# A minibinder against a bacterial rhodanese-related sulfurtransferase

The starting design is a 63-residue minibinder that lays three strands against the strands and adjoining loops of its target, a bacterial rhodanese-related sulfurtransferase.

Starting design: SRLFNVIYTDDDGNRFRFIVRLDGDELTVLAARSLSSDGDASDEALTADIKDRIKEIVPERYA

Target: MDELQRLQHWYRKQCNEDWEHTFGVTIETLDNPGWHVSIDLIETELEQKPFASISHGDSEDDADWIICTVEKSQFVASGGAGNLTELLGVFLSWAEA

The two are predicted to dock like this:
């Protein structure tokens, strides 16, 4: 399955007629440019799962960059305009391990 | 609201990546990472001095 199908699968597993009324997945764009992904972990199996923050793209001129963290029971990730699939892949690999 | 990737260099030459949300006059730091070292920058460690500086920079560059 590709990253989008895997994300849909994970999201459906969280849906229980309650969680999805308050929590979810947000994918937004950065103005300069890039992607920002936010995934609520509250009341999921991931809420207490350790995550080691991941980043690359250590030159200010790199268009290929990511930053992924877990903060306040959210997976929070951002990256360059070409990095959306990578951001989703980081989440999914962590969630599925 | 509007989201930005901001590369900031302090007076000592240390570089940081900030992900920020601007909503009217309110700026929120969503994530931060030092680019000059491999360590994580906690939101708390960076808010004391750098957050005020970013609040000056974002309106000048992106407003």
């Amino acid at each position: 399955m590709d990253e989008l199908q895997r994300l849909q699968h994970w999201y459906r597993k969280q849906c229980n007629e309650d969680w999805e009324h308050t929590f979810g997945v947000t994918i937004e764009t950065l103005d300069n440019p890039g992607w920002h992904v936010s995934i609520d972990l509250i009341e999921t199996e991931l809420e207490q799962k350790p995550f080691a923050s991941i980043s690359h793209g250590d030159s200010e001129d790199d268009a290929d960059w990511i930053i992924c963290t877990v903060e306040k029971s959210q997976f929070v990730a951002s990256g360059g305009a070409g990095n959306l699939t990578e951001l989703l892949g980081v989440f999914l690999s962590w969630a599925e391990a | 609201s509007r989201l930005f990737n901001v590369i900031y260099t302090d007076d000592d030459g240390n570089r940081f990546r900030f992900i920020v949300r601007l909503d009217g006059d309110e700026l929120t730091v969503l994530a931060a990472r030092s680019l000059s070292s491999d360590g994580d920058a906690s939101d708390e460690a960076l808010t004391a001095d750098i957050k005020d500086r970013i609040k000056e920079i974002v309106p000048e560059r992106y407003a």

On the binder's first strand, Arg2, Leu3, Phe4 and Asn5 meet the target loop carrying Asp31 and Asn32. On its second, Ile19 rests on target Trp65, Ile67 and Ser78, while its third reaches target His36 and Ile67. No experiment backs these structures or binding outcomes; all are computed predictions.

Each mutant is made from, and compared with, the best design so far, called the incumbent.

## p.Phe4Lys + p.Arg21Tyr

Q: Does the p.Phe4Lys + p.Arg21Tyr mutant gain or lose predicted affinity?

A: It loses a great deal, and the starting design stays. Binder Phe4 lies against target Asp31, and binder Arg21 forms a salt bridge with target Glu28. With both replaced, the binder cannot be placed reliably, so there are no new contacts to inspect, and neither change can be blamed alone.

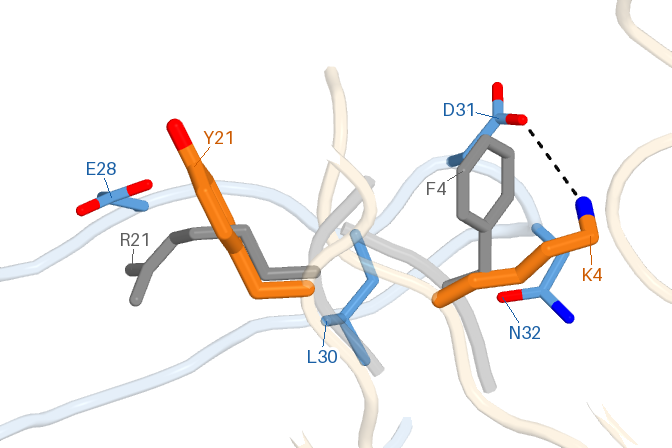
The p.Phe4Lys + p.Arg21Tyr changes, with old side chains gray, new ones orange, and target Glu28, Leu30, Asp31 and Asn32 blue. In every panel, a dashed line is a polar contact in that particular model; some don't hold up in repeat predictions, and the text doesn't count them.

## p.Asp49Glu

Q: Does p.Asp49Glu affect modelled binding?

A: It doesn't appear to, and the incumbent stands. The change lengthens an acidic side chain on the binder's helix, where neither version makes lasting contact with the target.

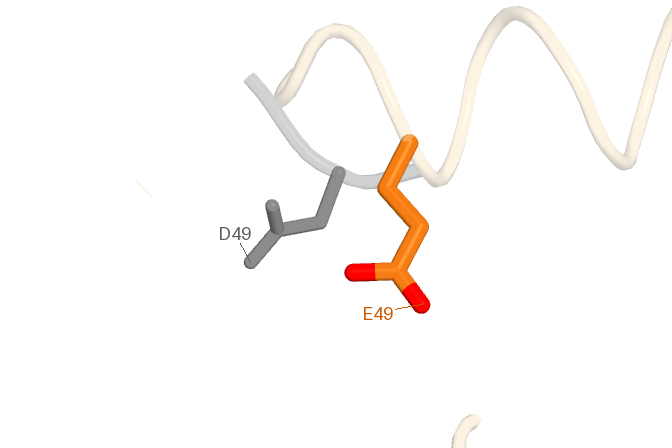
The p.Asp49Glu change, with the old binder overlaid on the new pose and no target residue near enough to draw.

## p.Ala31Gln

Q: How does p.Ala31Gln rate for predicted binding?

A: Beneficial, most likely, and this mutant becomes the incumbent. On the binder's third strand, Ala31 only grazes target Ile67. Glutamine reaches target His36, Val76 and Ala77, and hydrogen-bonds to the Ser78 side chain and the backbone of Ile67, Val76 and Ser78. Its long, amide-tipped arm probably satisfies polar groups that alanine cannot, outweighing a lost contact between binder Ile19 and target Ile67.

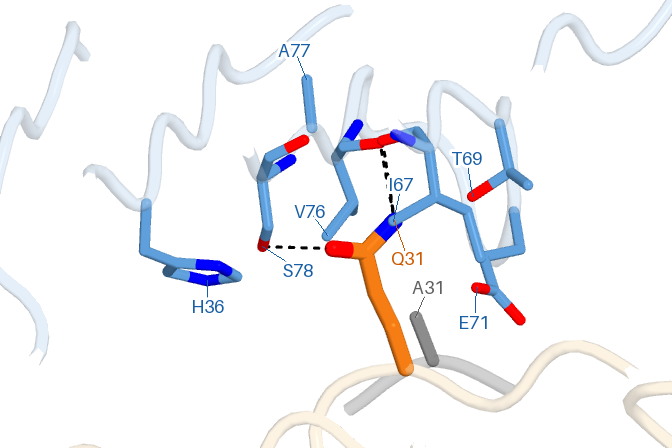
The p.Ala31Gln change beside target His36, Ile67, Thr69, Val76, Ala77 and Ser78.

## p.Phe4Leu + p.Gln31Val

Q: Is p.Phe4Leu + p.Gln31Val a gain, a loss or neutral for computed binding?

A: A loss, so neither change is kept. Binder Leu4 still touches target Asp31, but binder Val31 trades glutamine's hydrogen bonds and wider packing for a contact with target Ile67. Binder Tyr62 also leaves target Asn32. Valine's nonpolar side chain is a plausible cause, though the smaller leucine may contribute.

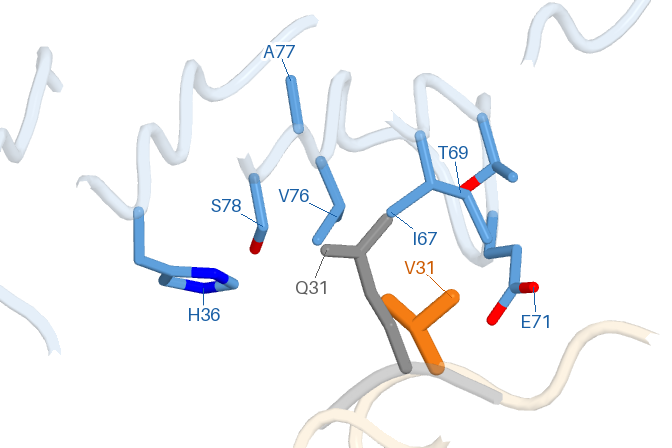
The p.Gln31Val change beside target His36, Ile67, Thr69, Val76, Ala77 and Ser78.

## p.Arg2Asn + p.Asn5His

Q: Imagine the incumbent altered only by p.Arg2Asn + p.Asn5His. How does its expected affinity compare?

A: It is lower, and the incumbent stays. Binder Arg2 pairs with target Asp31, whereas the short, neutral asparagine finds no stable partner. Binder His5 keeps the backbone hydrogen bond to target Asn32 and the contact with Trp65, and adds packing against Asn32. Elsewhere, binder Arg15 loses its bond to the target's Asp58 backbone. The missing salt bridge may explain the loss, but the changes are not tested separately.

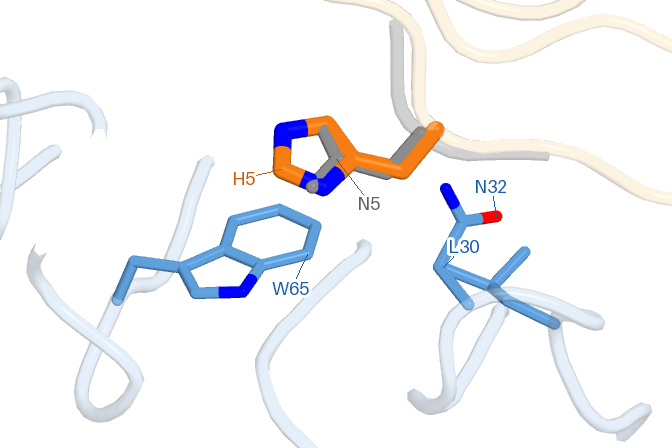
The p.Asn5His change beside target Leu30, Asn32 and Trp65.

## p.Leu3Asp + p.Asn5Ser

Q: Does p.Leu3Asp + p.Asn5Ser raise or lower predicted affinity?

A: Neither; it is about the same, and the pair is dropped. Binder Leu3 lies against target Glu28, Leu30 and His36. Aspartate gives up that packing and puts a like charge near Glu28, yet keeps the backbone pairing with target Asp31. Binder Ser5 preserves asparagine's contacts, and binder Ile7 gains a backbone hydrogen bond to target Glu60. Backbone bonding may matter more here than these side chains.

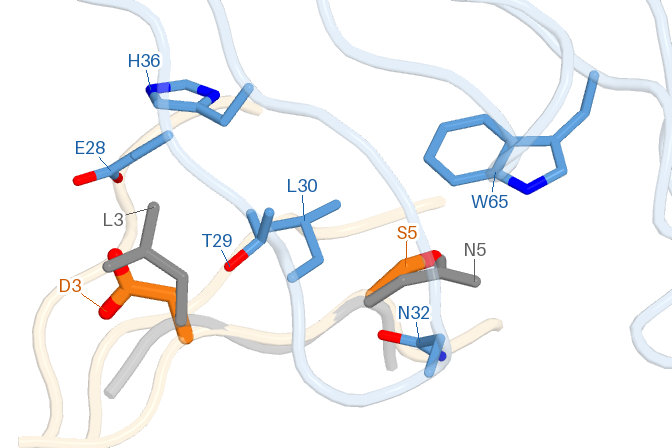
The p.Leu3Asp + p.Asn5Ser changes beside target Glu28, Thr29, Leu30, Asn32, His36 and Trp65.

## p.Asn5Thr

Q: Does p.Asn5Thr alter how well the binder is predicted to bind?

A: Apparently not, so binder Asn5 stays. Threonine retains the backbone bond to target Asn32 and the contact with Trp65, and adds packing against target Leu30 and Asn32. Losses elsewhere, including binder Arg17's bond to the target's Gly57 backbone, may offset this, or the extra packing may be worth little.

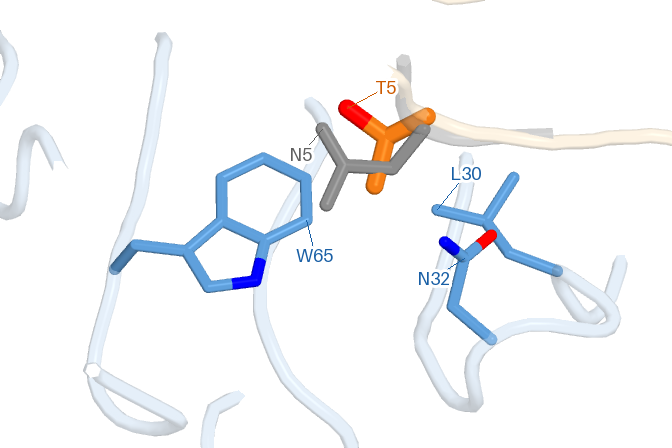
The p.Asn5Thr change beside target Leu30, Asn32 and Trp65.

## p.Phe4Glu + p.Leu35Ile

Q: How does p.Phe4Glu + p.Leu35Ile rate for modelled binding?

A: Harmful, most likely, and the incumbent holds. Binder Glu4 replaces a ring resting on target Asp31 with a negative charge beside that acid. Binder loop position 35 touches target Asp58 with either side chain. Binder Arg61 and Tyr62 also lose contact with target Glu60 and Asn32, respectively. Repulsion and lost packing at position 4 seem the likelier causes, though that change is not isolated.

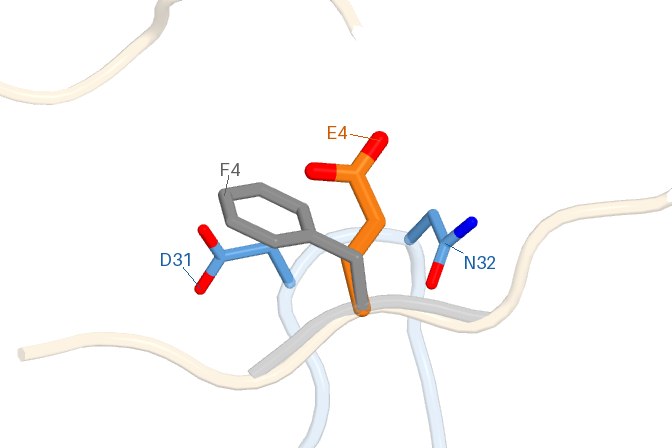
The p.Phe4Glu change beside target Asp31 and Asn32.

## p.Ile7Phe + p.Arg33Val

Q: Does p.Ile7Phe + p.Arg33Val count as gain, loss or neutral for predicted binding?

A: Gain, and both changes carry forward. On the binder's first strand, Phe7 covers target Ser59 as well as the Glu60 that isoleucine touches. On the third, Val33 gives up arginine's hydrogen bond and packing with target Ser55 but stays on Ile67. Binder Arg17, Ile19 and Gln31 now also lean on target Ile67, although Gln31 loses some bonds to the target backbone. Closer packing around this hydrophobic residue may explain the gain, which belongs to the pair.

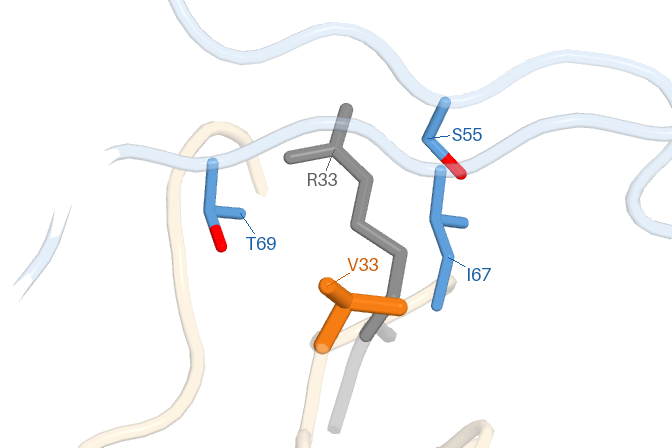
The p.Arg33Val change beside target Ser55, Ile67 and Thr69.

## p.Ala32Val + p.Arg61Lys

Q: Suppose a mutant differs from the incumbent only by p.Ala32Val + p.Arg61Lys. How does its computed affinity compare?

A: It is roughly unchanged, and neither change is adopted. Binder position 32 has no persistent target contact either way. On the helix, binder Lys61 forms a salt bridge with target Glu60 that the incumbent's arginine lacks. Such bridges often add little, because water competes for both charges.

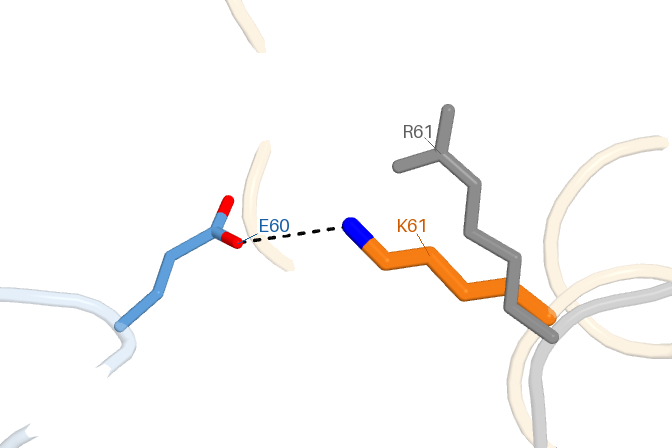
The p.Arg61Lys change beside target Glu60.

## p.Ala45Glu + p.Ala48Glu

Q: Is the p.Ala45Glu + p.Ala48Glu mutant expected to gain or lose affinity?

A: Neither, so the incumbent remains. Binder positions 45, in a loop, and 48, in the helix, do not engage the target before or after, which probably explains why the added charges are tolerated.

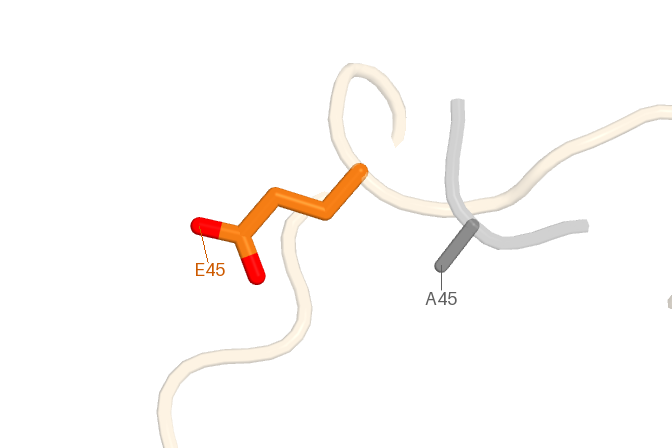
The p.Ala45Glu change, with no target residue near enough to draw.

## p.Arg53Glu

Q: Does p.Arg53Glu make a difference to predicted binding?

A: It doesn't seem to, and it is not kept. The change reverses a charge on the binder's helix, but neither side chain has a regular partner on the target.

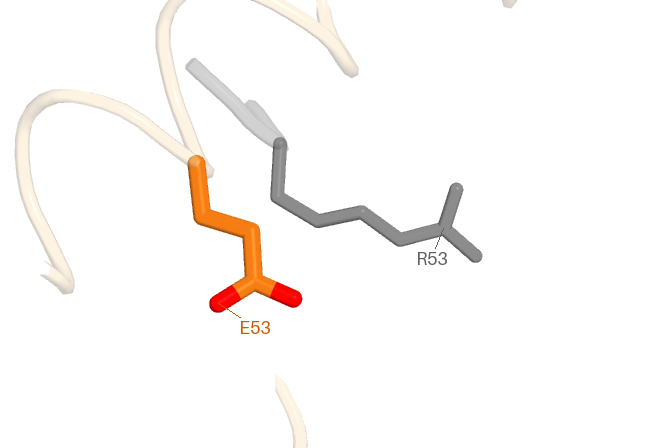
The p.Arg53Glu change, with no target residue close enough to show.

## p.Phe7Trp + p.Val33Ile

Q: How should p.Phe7Trp + p.Val33Ile be rated for computed binding?

A: Probably harmful, so binder Phe7 and Val33 stay. Tryptophan extends the contact with target Ser59 and Glu60 to Asp58, isoleucine remains on target Ile67, and binder Gln31 regains a bond to the target's Ser78 backbone. These contacts do not explain the loss. Both side chains grow, so crowding is one possibility.

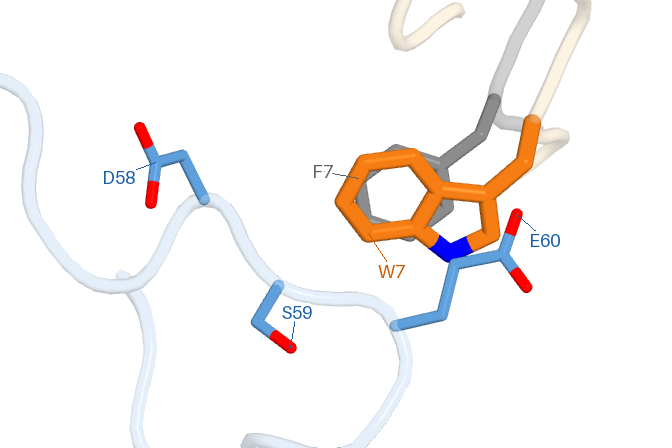
The p.Phe7Trp change beside target Asp58, Ser59 and Glu60.

## p.Asp43Leu + p.Pro59Lys

Q: Which label fits the predicted binding of p.Asp43Leu + p.Pro59Lys: gain, loss or neutral?

A: Gain, making this mutant the incumbent. In a binder loop, Asp43 forms a salt bridge with target Lys72, whereas leucine merely brushes target Glu71. Binder position 59 stays out of the interface either way. The contacts offer no clear explanation. Removing an acid near target Glu71 could help, as could removing a proline from the binder's helix.

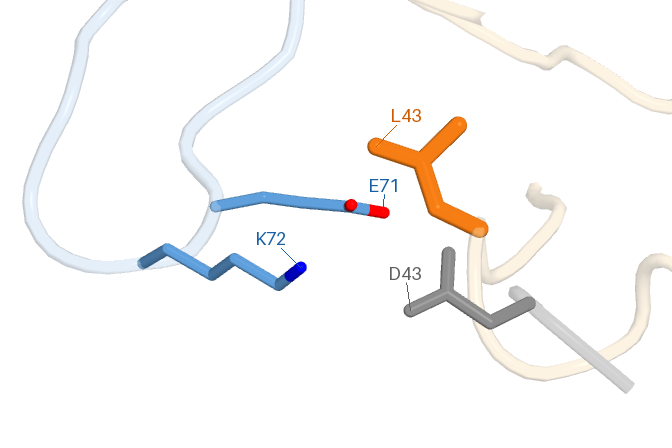
The p.Asp43Leu change beside target Glu71 and Lys72.

## p.Asn5Tyr + p.Gln31Asn

Q: Picture the incumbent with p.Asn5Tyr + p.Gln31Asn. How does its modelled affinity compare?

A: It is far lower, and both changes are discarded. Binder Asn31 keeps a hydrogen bond to target Thr69 and contact with Val76, but loses glutamine's bonds to target Ser78 and the Ile67 and Val76 backbone. Binder Tyr5 retains the earlier contacts and adds packing against target Asn32, while binder Ile19 parts from target Leu30 and Ile67. An amide one carbon shorter probably lacks the reach, though tyrosine's bulk may share the blame.

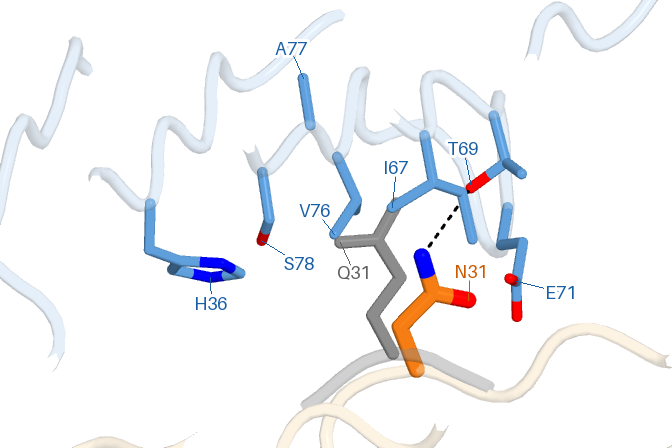
The p.Gln31Asn change beside target His36, Ile67, Thr69, Val76, Ala77 and Ser78.

## p.Phe16Tyr + p.Arg21Glu

Q: Does predicted affinity rise or fall with p.Phe16Tyr + p.Arg21Glu?

A: Neither; it is about level, and the incumbent stands. On the binder's second strand, neither ring at position 16 engages the target, and Glu21 forfeits arginine's salt bridge with target Glu28. That bridge therefore looks dispensable, which casts suspicion on p.Phe4Lys in the first mutant, although tyrosine at binder position 21 could carry its own cost.

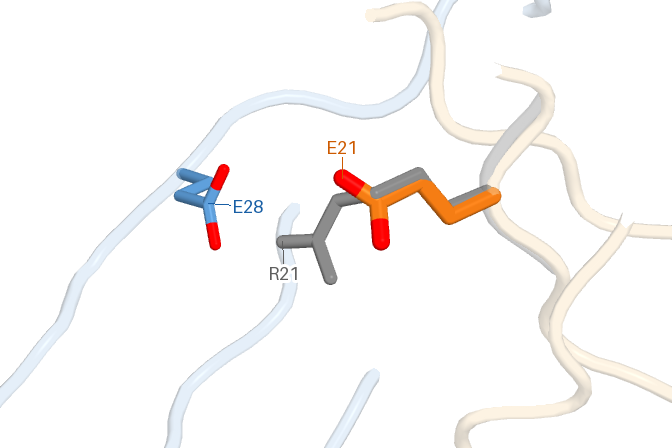
The p.Arg21Glu change beside target Glu28.

## The resulting design

The best design carries p.Ile7Phe + p.Ala31Gln + p.Arg33Val + p.Asp43Leu + p.Pro59Lys. It is predicted to bind far better than the start, with a confidently modelled interface.

Final design: SRLFNVFYTDDDGNRFRFIVRLDGDELTVLQAVSLSSDGDASLEALTADIKDRIKEIVKERYA

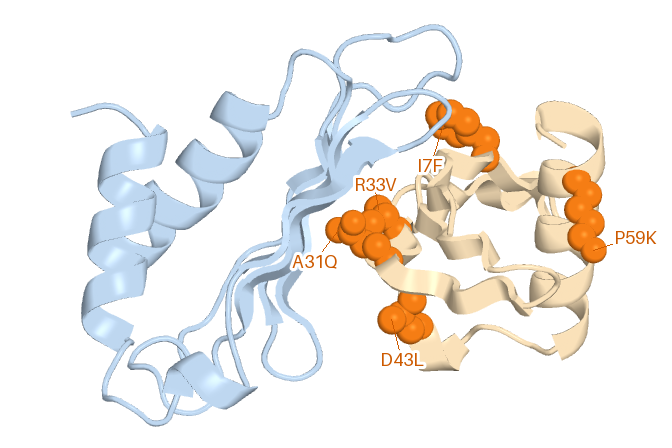
The whole final complex, with the target pale blue, the binder pale orange and side chains that differ from the start as orange spheres.

## What this target wants

The predictions most clearly favor glutamine at binder position 31, long enough to hydrogen-bond with the target strands around Ile67, Val76 and Ser78. They also favor binder Phe7, against target Ser59 and Glu60, together with binder Val33, which joins Arg17 and Ile19 around target Ile67. Binder Leu43 and Lys59 help as a pair, for uncertain reasons.

Beside target Asp31, binder Arg2 and Phe4 look worth keeping: every mutant replacing either fares worse, though each carries another change. Binder position 5 accepts small polar residues, while positions 3 and 21 tolerate even acids in the pairs tried. Adding negative charge away from the interface does little.

The predictions argue against shortening binder position 31, putting a charge at 4, placing a ring at 5, or enlarging Phe7 and Val33 together, with the caution that these warnings rest mostly on paired changes.